Target, an immunity protein 63 domain-containing protein from Clostridia: MISFKQNEYNKILNEINKKLSTCGYTIDDLFFHHLHFDIKFTDPFGVYIAIEKQSYIVYYLNIHGVENKETFSTREELIFQIIWDGVVNYTLQTYKNNYRKAALDLLRKIDINYYNRIVSRKSLSL

Starting antibody Fv: VH: QVQLVQSGAEVAKPGTSVKLSCKASGYTFTDYFIQWVKQRPGQGLEWIGTILPQTGYRGYAQKFQGKATLTADKSSKTVYMHLSSLASEDSAVYYCARSGLLEDDSFDYWGQGTSVTVSS VL: DIVMTQSHLSMSTSLGDPVSITCKASQDISDELAWYQQKPGQSPRRLIYSASNRAIGVPDRFTGSGAGTDFTFTISSVQAEDLAVYYCQQYDDLPTTFGGGTKLEIK

Here is the predicted structure of the unmutated complex.
Amino acid sequence: MISFKQNEYNKILNEINKKLSTCGYTIDDLFFHHLHFDIKFTDPFGVYIAIEKQSYIVYYLNIHGVENKETFSTREELIFQIIWDGVVNYTLQTYKNNYRKAALDLLRKIDINYYNRIVSRKSLSL
Amino acid sequence: QVQLVQSGAEVAKPGTSVKLSCKASGYTFTDYFIQWVKQRPGQGLEWIGTILPQTGYRGYAQKFQGKATLTADKSSKTVYMHLSSLASEDSAVYYCARSGLLEDDSFDYWGQGTSVTVSS
Amino acid sequence: DIVMTQSHLSMSTSLGDPVSITCKASQDISDELAWYQQKPGQSPRRLIYSASNRAIGVPDRFTGSGAGTDFTFTISSVQAEDLAVYYCQQYDDLPTTFGGGTKLEIK
Repeated sequence: MISFKQNEYNKILNEINKKLSTCGYTIDDLFFHHLHFDIKFTDPFGVYIAIEKQSYIVYYLNIHGVENKETFSTREELIFQIIWDGVVNYTLQTYKNNYRKAALDLLRKIDINYYNRIVSRKSLSL
Repeated sequence: QVQLVQSGAEVAKPGTSVKLSCKASGYTFTDYFIQWVKQRPGQGLEWIGTILPQTGYRGYAQKFQGKATLTADKSSKTVYMHLSSLASEDSAVYYCARSGLLEDDSFDYWGQGTSVTVSS
Repeated sequence: DIVMTQSHLSMSTSLGDPVSITCKASQDISDELAWYQQKPGQSPRRLIYSASNRAIGVPDRFTGSGAGTDFTFTISSVQAEDLAVYYCQQYDDLPTTFGGGTKLEIK
């Protein structure tokens, strides 16, 4: 029996992994198995995706509990942020000296619109 | 416009701990690393570690592993550095500084520094 | 760790004269080098990044050059407000490291 929330979590996971399939990764690869769904906070290094009312929420944990949370109004904004978080997390741990180029190259392979969105933010920081 | 405002001076006894803060404003807090640098009186600059608020990524110089702990609070746009087991060599000015995730890794803006004095 | 060596702890110069400060890396760091100015009682200020790029708002008299292991920071005409300690920093590899600093004195 699949609850409404569980069906939504499966849709989020499937959409993310479909986008990542172009480069051979899953979201678990990018988060080193620290990405979880729902609010059963058992991983002190976990990032948790939850649905509350009409909002998508990401909880970031540390050993003392919830360290931060972010709220998203749409599934698309959540997925963009989770993919970018995963790409950055993976490349910072994998490509010590060239993580920035590796992150941008990987994001471009995953979704060119995500890549363009990130690059446009860079030009505004000046 | 970009500002890093650090917490006030600390005086502490040996063996205790302190928690320093660095509040960011004028930019997208989660898009930049916050770096921490130690400067003892009359001495040069020594890198302590970095935090990326976006992901919670943390990196430390080997010398400061176990001494310094970095955390970030996205809602208040503040990074904290916890220094444990204070000793006389921990007496210094501590700076926070910003570097870009998507830009050059140099430190473009610096806080005003926080003085820590460890005395018995 | 990459060692950054500034061979002069201090340098004296006259107002209006040029001065060059050197920084040597223990291994090739490409152009991943910055220069910082720290005036007495102040926090550091970035002047140069990527070896030769002037940061926004930095006067034209400050320039940087070099690549690989040998880097030079030049003030073309020293002014009174340039009294400071100057640090190089490599950010090619972690841990990022600083040179020991060169104090500029005005005679």

Numbering is sequential along each chain. Antibody residues carry the prefix VH or VL, and all others belong to the target. The structures and outcomes described here are computed and have not been checked by experiment.

The site is largely helical, running from D85 through L92 to R100 and on to I118, R121 and K122, with a strand bearing E67, N68 and E70 alongside. Initially, VH F33 and VH Y57 rest against L92, while VH L101 and VH L102 cover W84. Salt bridges join VH D31 to R121, VH R58 to E67, VH K74 to E70, VH D105 to R100 and VL D93 to K96.

## Trial 1: VH T55G

VH T55G comes out behind the starting design in the prediction. The CDR-H2 threonine lies against D85 and V88, and glycine has no side chain to fill that space. The mutant cannot be placed reliably on the target, so its contacts are uncertain. The starting design remains the current lead.

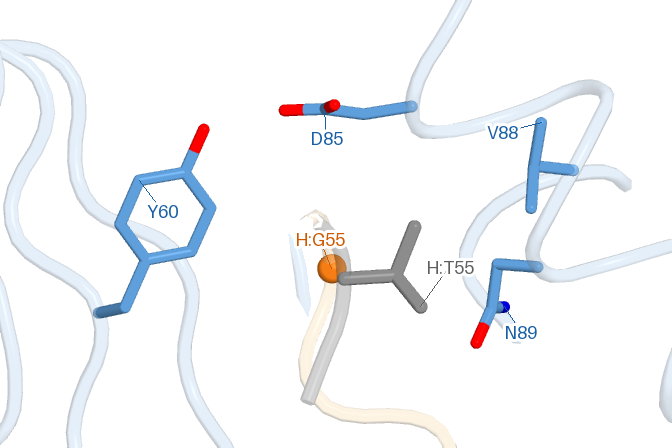
VH T55G near Y60, D85, V88 and N89, with the old side chain in gray, the new residue in orange and target residues in blue. These views use one predicted model apiece and draw its polar contacts as dashes; the discussion ignores those that don't recur across predictions.

## Trial 2: VH G56M and VH G100D

Together, VH G56M and VH G100D come out ahead in the prediction, and both are kept. In CDR-H2, methionine reaches Y60 and E67, where glycine had no lasting contact. In CDR-H3, aspartate preserves the backbone hydrogen bond to R100. VH L102 switches its backbone hydrogen bond from K122 to R100, and VH D105 settles against Y99. Added packing or an acid near a basic patch could help, but neither mutation can be credited alone.

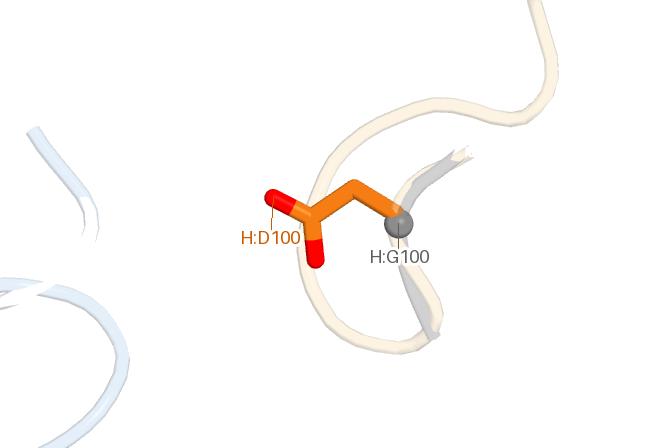
VH G100D, with no target residue near enough to be drawn.

## Trial 3: VH T55M

The prediction puts VH T55M behind the current lead. Methionine still meets D85 but gives up the threonine's contact with V88, suggesting that a longer side chain fits poorly against this helix. Threonine stays.

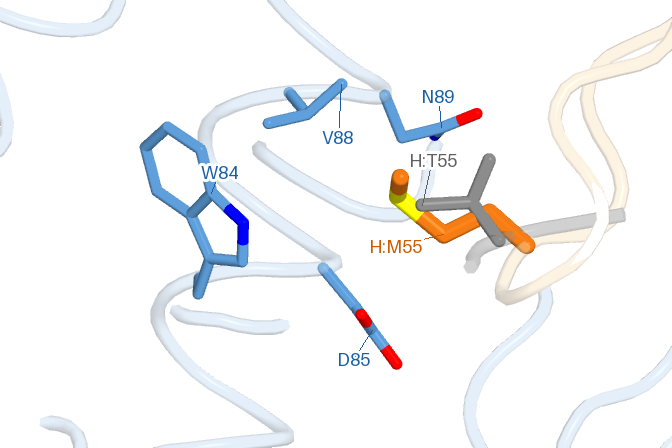
VH T55M beside W84, D85, V88 and N89.

## Trial 4: VL L94K

VL L94K comes out ahead in the prediction and joins the current lead. The CDR-L3 leucine made no persistent contact. Lysine donates hydrogen bonds to the backbone of L92 and Y95 and lies along K96, with which it also forms a main-chain hydrogen bond. Its long, positively tipped side chain plausibly suits the carbonyls exposed where the helix ends.

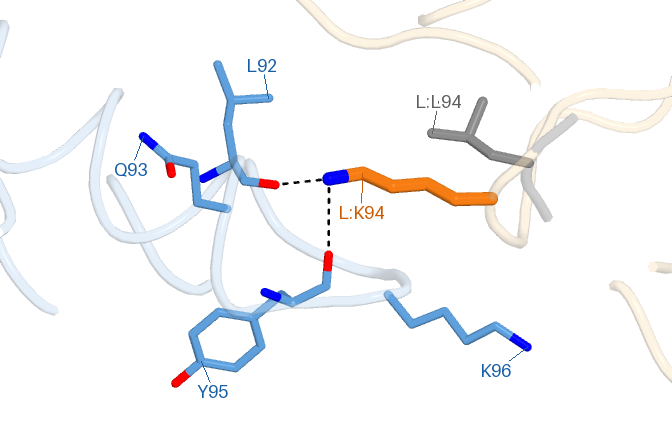
VL L94K with L92, Q93, Y95 and K96.

## Trial 5: VH Y57H

With VH Y57H, the design falls far behind in the prediction. The CDR-H2 tyrosine spans L92 and Q93, whereas the smaller, more polar histidine reaches only L92. VL K94 also loses its hydrogen bonds to L92 and K96, though VH L102 gains contact with L104. The larger ring may support the neighboring VL contacts as well as its own, and it is retained.

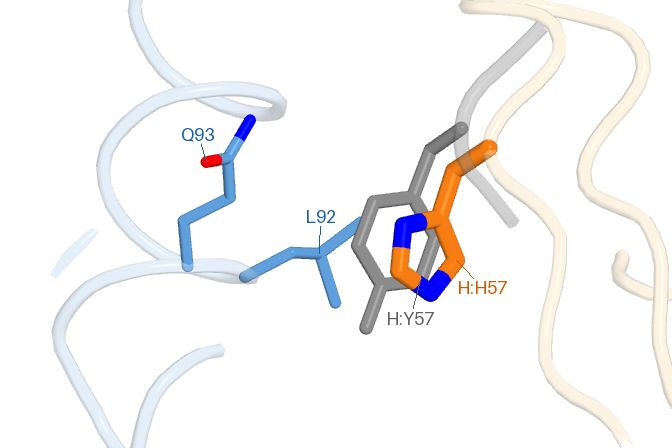
VH Y57H next to L92 and Q93.

## Trial 6: VH T55G

VH T55G, now made alongside VH M56, VH D100 and VL K94, comes out ahead in the prediction and is carried forward. Glycine gives up the packing against D85 and V88 and only grazes Y60 and D85, but its neighbors rearrange. VH Q54 gains a hydrogen bond to Y60 and nestles against Q81 and D85. VH M56 leaves Y60 and E67 and now sits among F31, H34, V47 and N89.

Glycine probably gives the loop room or flexibility to adopt this fit. The contrast with trial 1, where VH position 56 had no side chain to reposition, suggests that its value depends on the surrounding sequence.

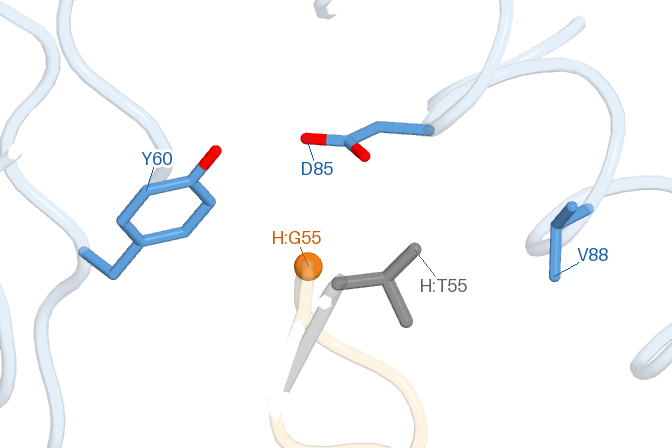
VH T55G with Y60, D85 and V88.

## Trial 7: VH Y32W and VH L52Q

The pair VH Y32W and VH L52Q lands far behind in the prediction and is dropped. In CDR-H1, tyrosine only brushes S125, and tryptophan does little more at K122 and S125. In CDR-H2, glutamine presses against V88, replacing leucine's faint contact with V88 and L92. VH D31 gains packing with R121 and VH L102 with L104, but VH Q54 loses it with D85 and VH L102 with R121. A polar amide beside nonpolar V88 may be costly, although the two mutations cannot be separated.

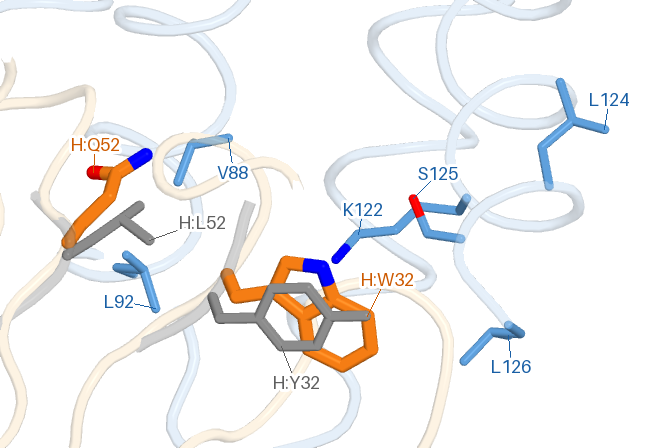
VH L52Q and VH Y32W with V88, L92, K122, L124, S125 and L126.

## Trial 8: VH M56H

VH M56H trails the current lead in the prediction. Histidine leaves the pocket formed by F31, H34, V47 and N89, lying instead against Y60 and L61 and hydrogen bonding to the L61 backbone. That bond apparently does not compensate for the lost nonpolar packing, so methionine stays.

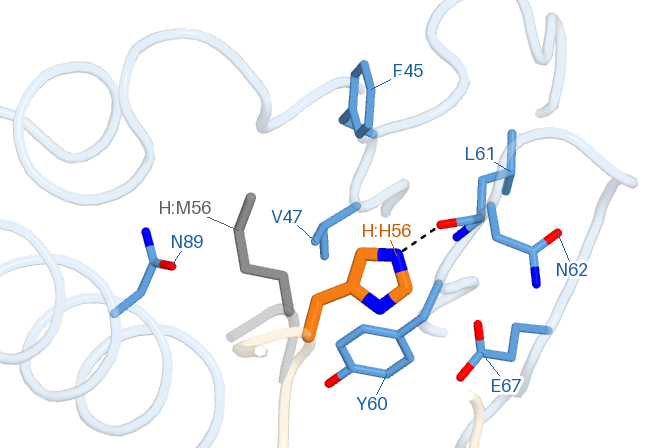
VH M56H among F45, V47, Y60, L61, N62, E67 and N89.

## Trial 9: VL K94Y

Introducing VL K94Y leaves the design behind in the prediction. In the current lead, lysine still hydrogen bonds to the L92 backbone, while tyrosine, like the original leucine, finds no stable partner. A flexible donor seems more useful here than bulk, and lysine is kept.

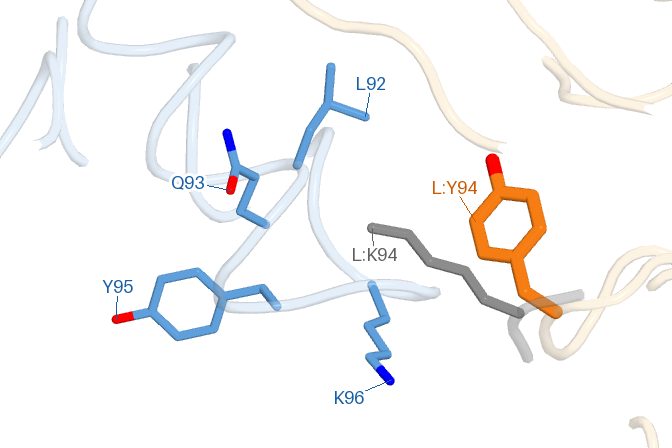
VL K94Y near L92, Q93, Y95 and K96.

## Trial 10: VH L52N and VH Y57F

Combined, VH L52N and VH Y57F come out far behind in the prediction, and neither is kept. Phenylalanine covers L92 and Q93 as tyrosine did. Asparagine skims V88 and loses leucine's light contact with L92, while VH L102 parts from R121. These modest changes do not explain so large a setback. A polar residue at VH position 52 is a suspect shared with trial 7, but the missing tyrosine hydroxyl may also matter.

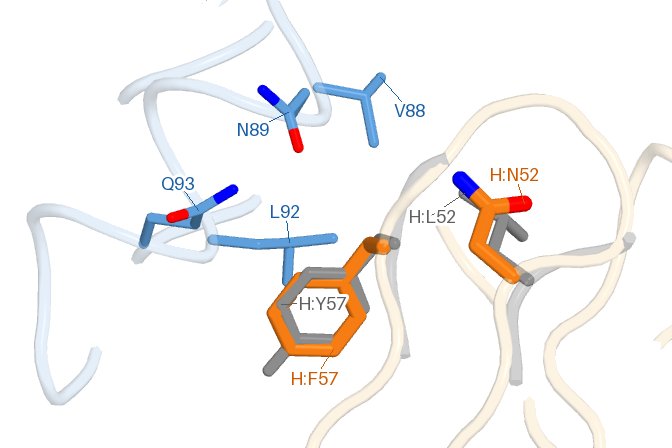
VH Y57F and VH L52N with V88, N89, L92 and Q93.

## Trial 11: VH F33Y

VH F33Y puts the design far behind in the prediction. The CDR-H1 phenylalanine touches both L92 and Y99, and tyrosine keeps only L92. VH D100 and VH L101 lose their backbone hydrogen bonds to R100, and VH L102 loses R121. New contacts of VH L102 with L104 and VL K94 with Y99 do not make up for this. The added hydroxyl probably crowds a snug spot and disturbs CDR-H3, so phenylalanine remains.

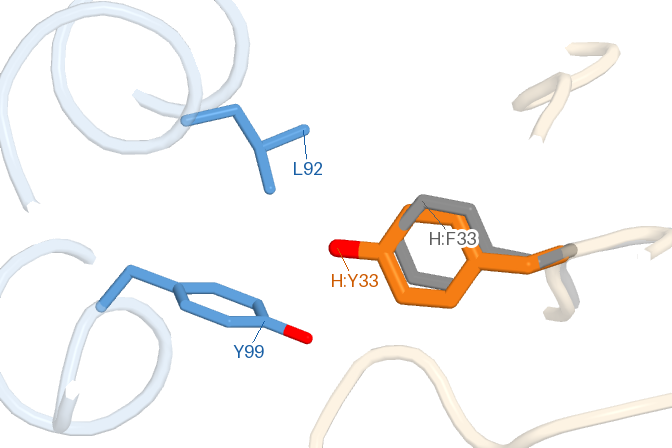
VH F33Y beside L92 and Y99.

## Trial 12: VH M56I

VH M56I comes out about level with the current lead in the prediction. Isoleucine holds V47 and N89, though it falls short of F31 and H34. An aliphatic side chain in this part of the pocket appears sufficient. With no clear gain, methionine is retained.

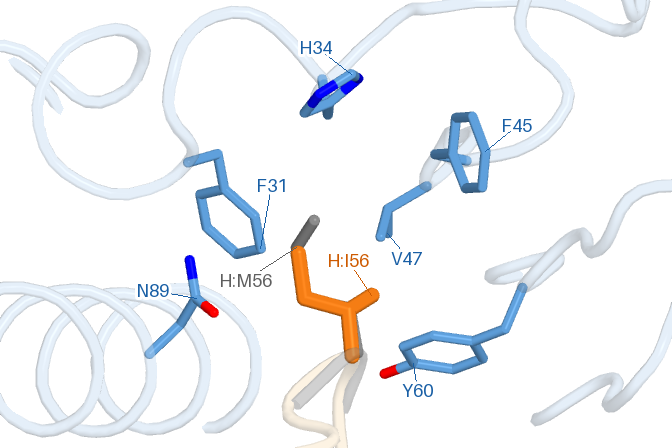
VH M56I among F31, H34, F45, V47, Y60 and N89.

## Trial 13: VH Q54S

The prediction places VH Q54S far behind. Glutamine hydrogen bonds to Y60 and D85 while lying against Q81 and D85, but serine offers only a hydrogen bond to Q81. Glutamine stays, its length and its ability to both donate and accept probably allowing it to bridge strand and helix.

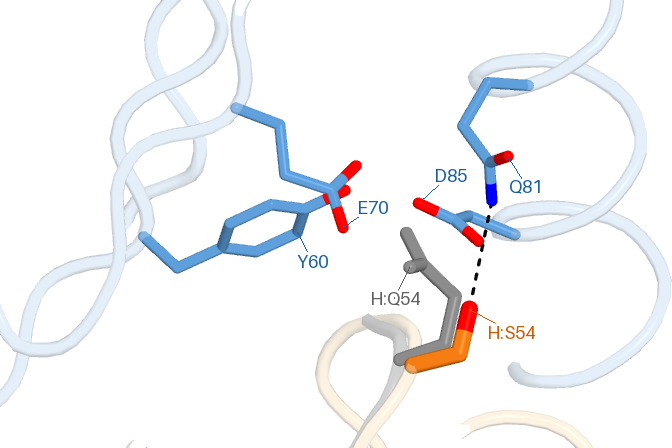
VH Q54S with Y60, E70, Q81 and D85.

## Trial 14: VH L102K

VH L102K comes out far behind in the prediction and is discarded. The CDR-H3 leucine fits among W84, I118, R121 and K122, with its backbone hydrogen bonded to R100. Lysine merely rests against R100. The whole pose shifts, and VH Q54 loses its bond to Y60 and its packing with Q81 and D85. A positive charge is likely unwelcome in a hydrophobic pocket rimmed by basic residues.

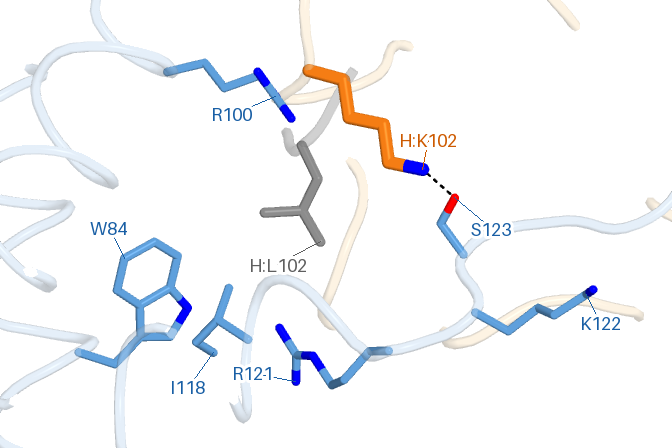
VH L102K with W84, R100, I118, R121, K122 and S123.

## Trial 15: VH M56Y

With VH M56Y, the design ends up far behind in the prediction. Tyrosine abandons the methionine's pocket and leans on Y60. VH K74 loses its backbone hydrogen bond to N68 and VH L102 its contact with R121, although VH E103 gains a salt bridge to K122. As with histidine, a rigid ring seems unable to enter the pocket, and methionine stays.

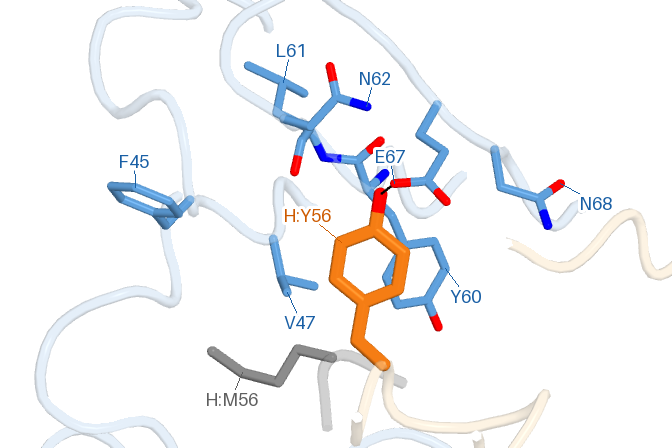
VH M56Y near F45, V47, Y60, L61, N62, E67 and N68.

## Trial 16: VH E103Q

VH E103Q finishes behind the current lead in the prediction and is not adopted. The CDR-H3 glutamate lies against K122 and makes a backbone hydrogen bond to R100, whereas glutamine only leans on R100. VH L102 loses R121 and K122, and VH Q54 loses Q81, while VH D31 picks up S123 and L124. The negative charge probably helps position the loop on this basic surface.

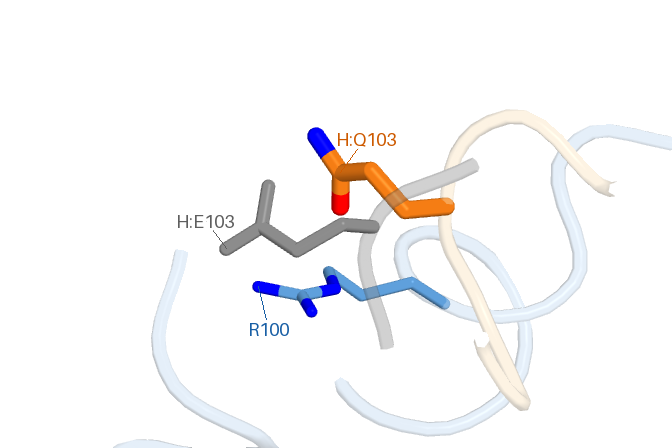
VH E103Q beside R100, with the earlier binder superimposed on the new pose.

## The resulting design

The best design is the lead from trial 6, carrying VH T55G, VH G56M, VH G100D and VL L94K. It comes out far ahead of the start in the prediction, with a confidently modelled interface.

Final sequence: VH: QVQLVQSGAEVAKPGTSVKLSCKASGYTFTDYFIQWVKQRPGQGLEWIGTILPQGMYRGYAQKFQGKATLTADKSSKTVYMHLSSLASEDSAVYYCARSDLLEDDSFDYWGQGTSVTVSS VL: DIVMTQSHLSMSTSLGDPVSITCKASQDISDELAWYQQKPGQSPRRLIYSASNRAIGVPDRFTGSGAGTDFTFTISSVQAEDLAVYYCQQYDDKPTTFGGGTKLEIK

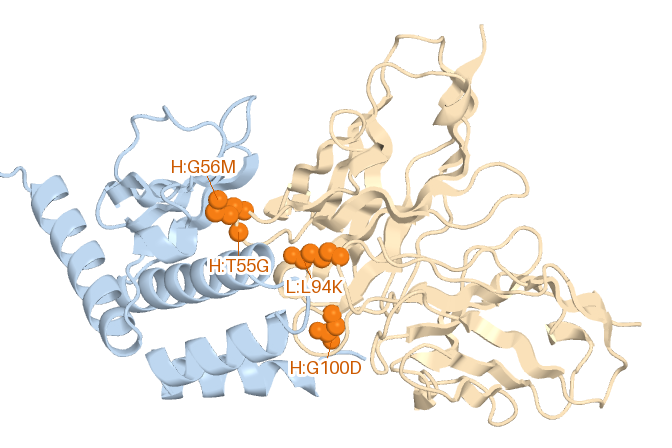
The final complex, with the target in pale blue, the binder in pale orange and side chains that differ from the start as orange spheres.

## What the target favors

The predictions favor three nonpolar anchors: leucine at VH 102 against W84 and I118, phenylalanine at VH 33 across L92 and Y99, and methionine or isoleucine at VH 56 beside V47 and N89. They also favor tyrosine at VH 57 over L92 and Q93, glutamine at VH 54 between Y60 and D85, and lysine at VL 94 for the L92 backbone. Glycine at VH 55 is favored only with the other three mutations in place.

Acidic residues appear to suit the basic patch around R100, R121 and K122, with the most direct evidence at VH 103. VH D100 entered as part of a pair, and the salt bridges from VH D31, VH D105, VH R58 and VH K74 are present but untested.

The predictions argue against lysine at VH 102, rings at VH 56, an added hydroxyl at VH 33, smaller polar replacements at VH 54 or VH 57, methionine at VH 55 and tyrosine at VL 94. Polar residues at VH 52 also warrant caution, though they were tried only in combination.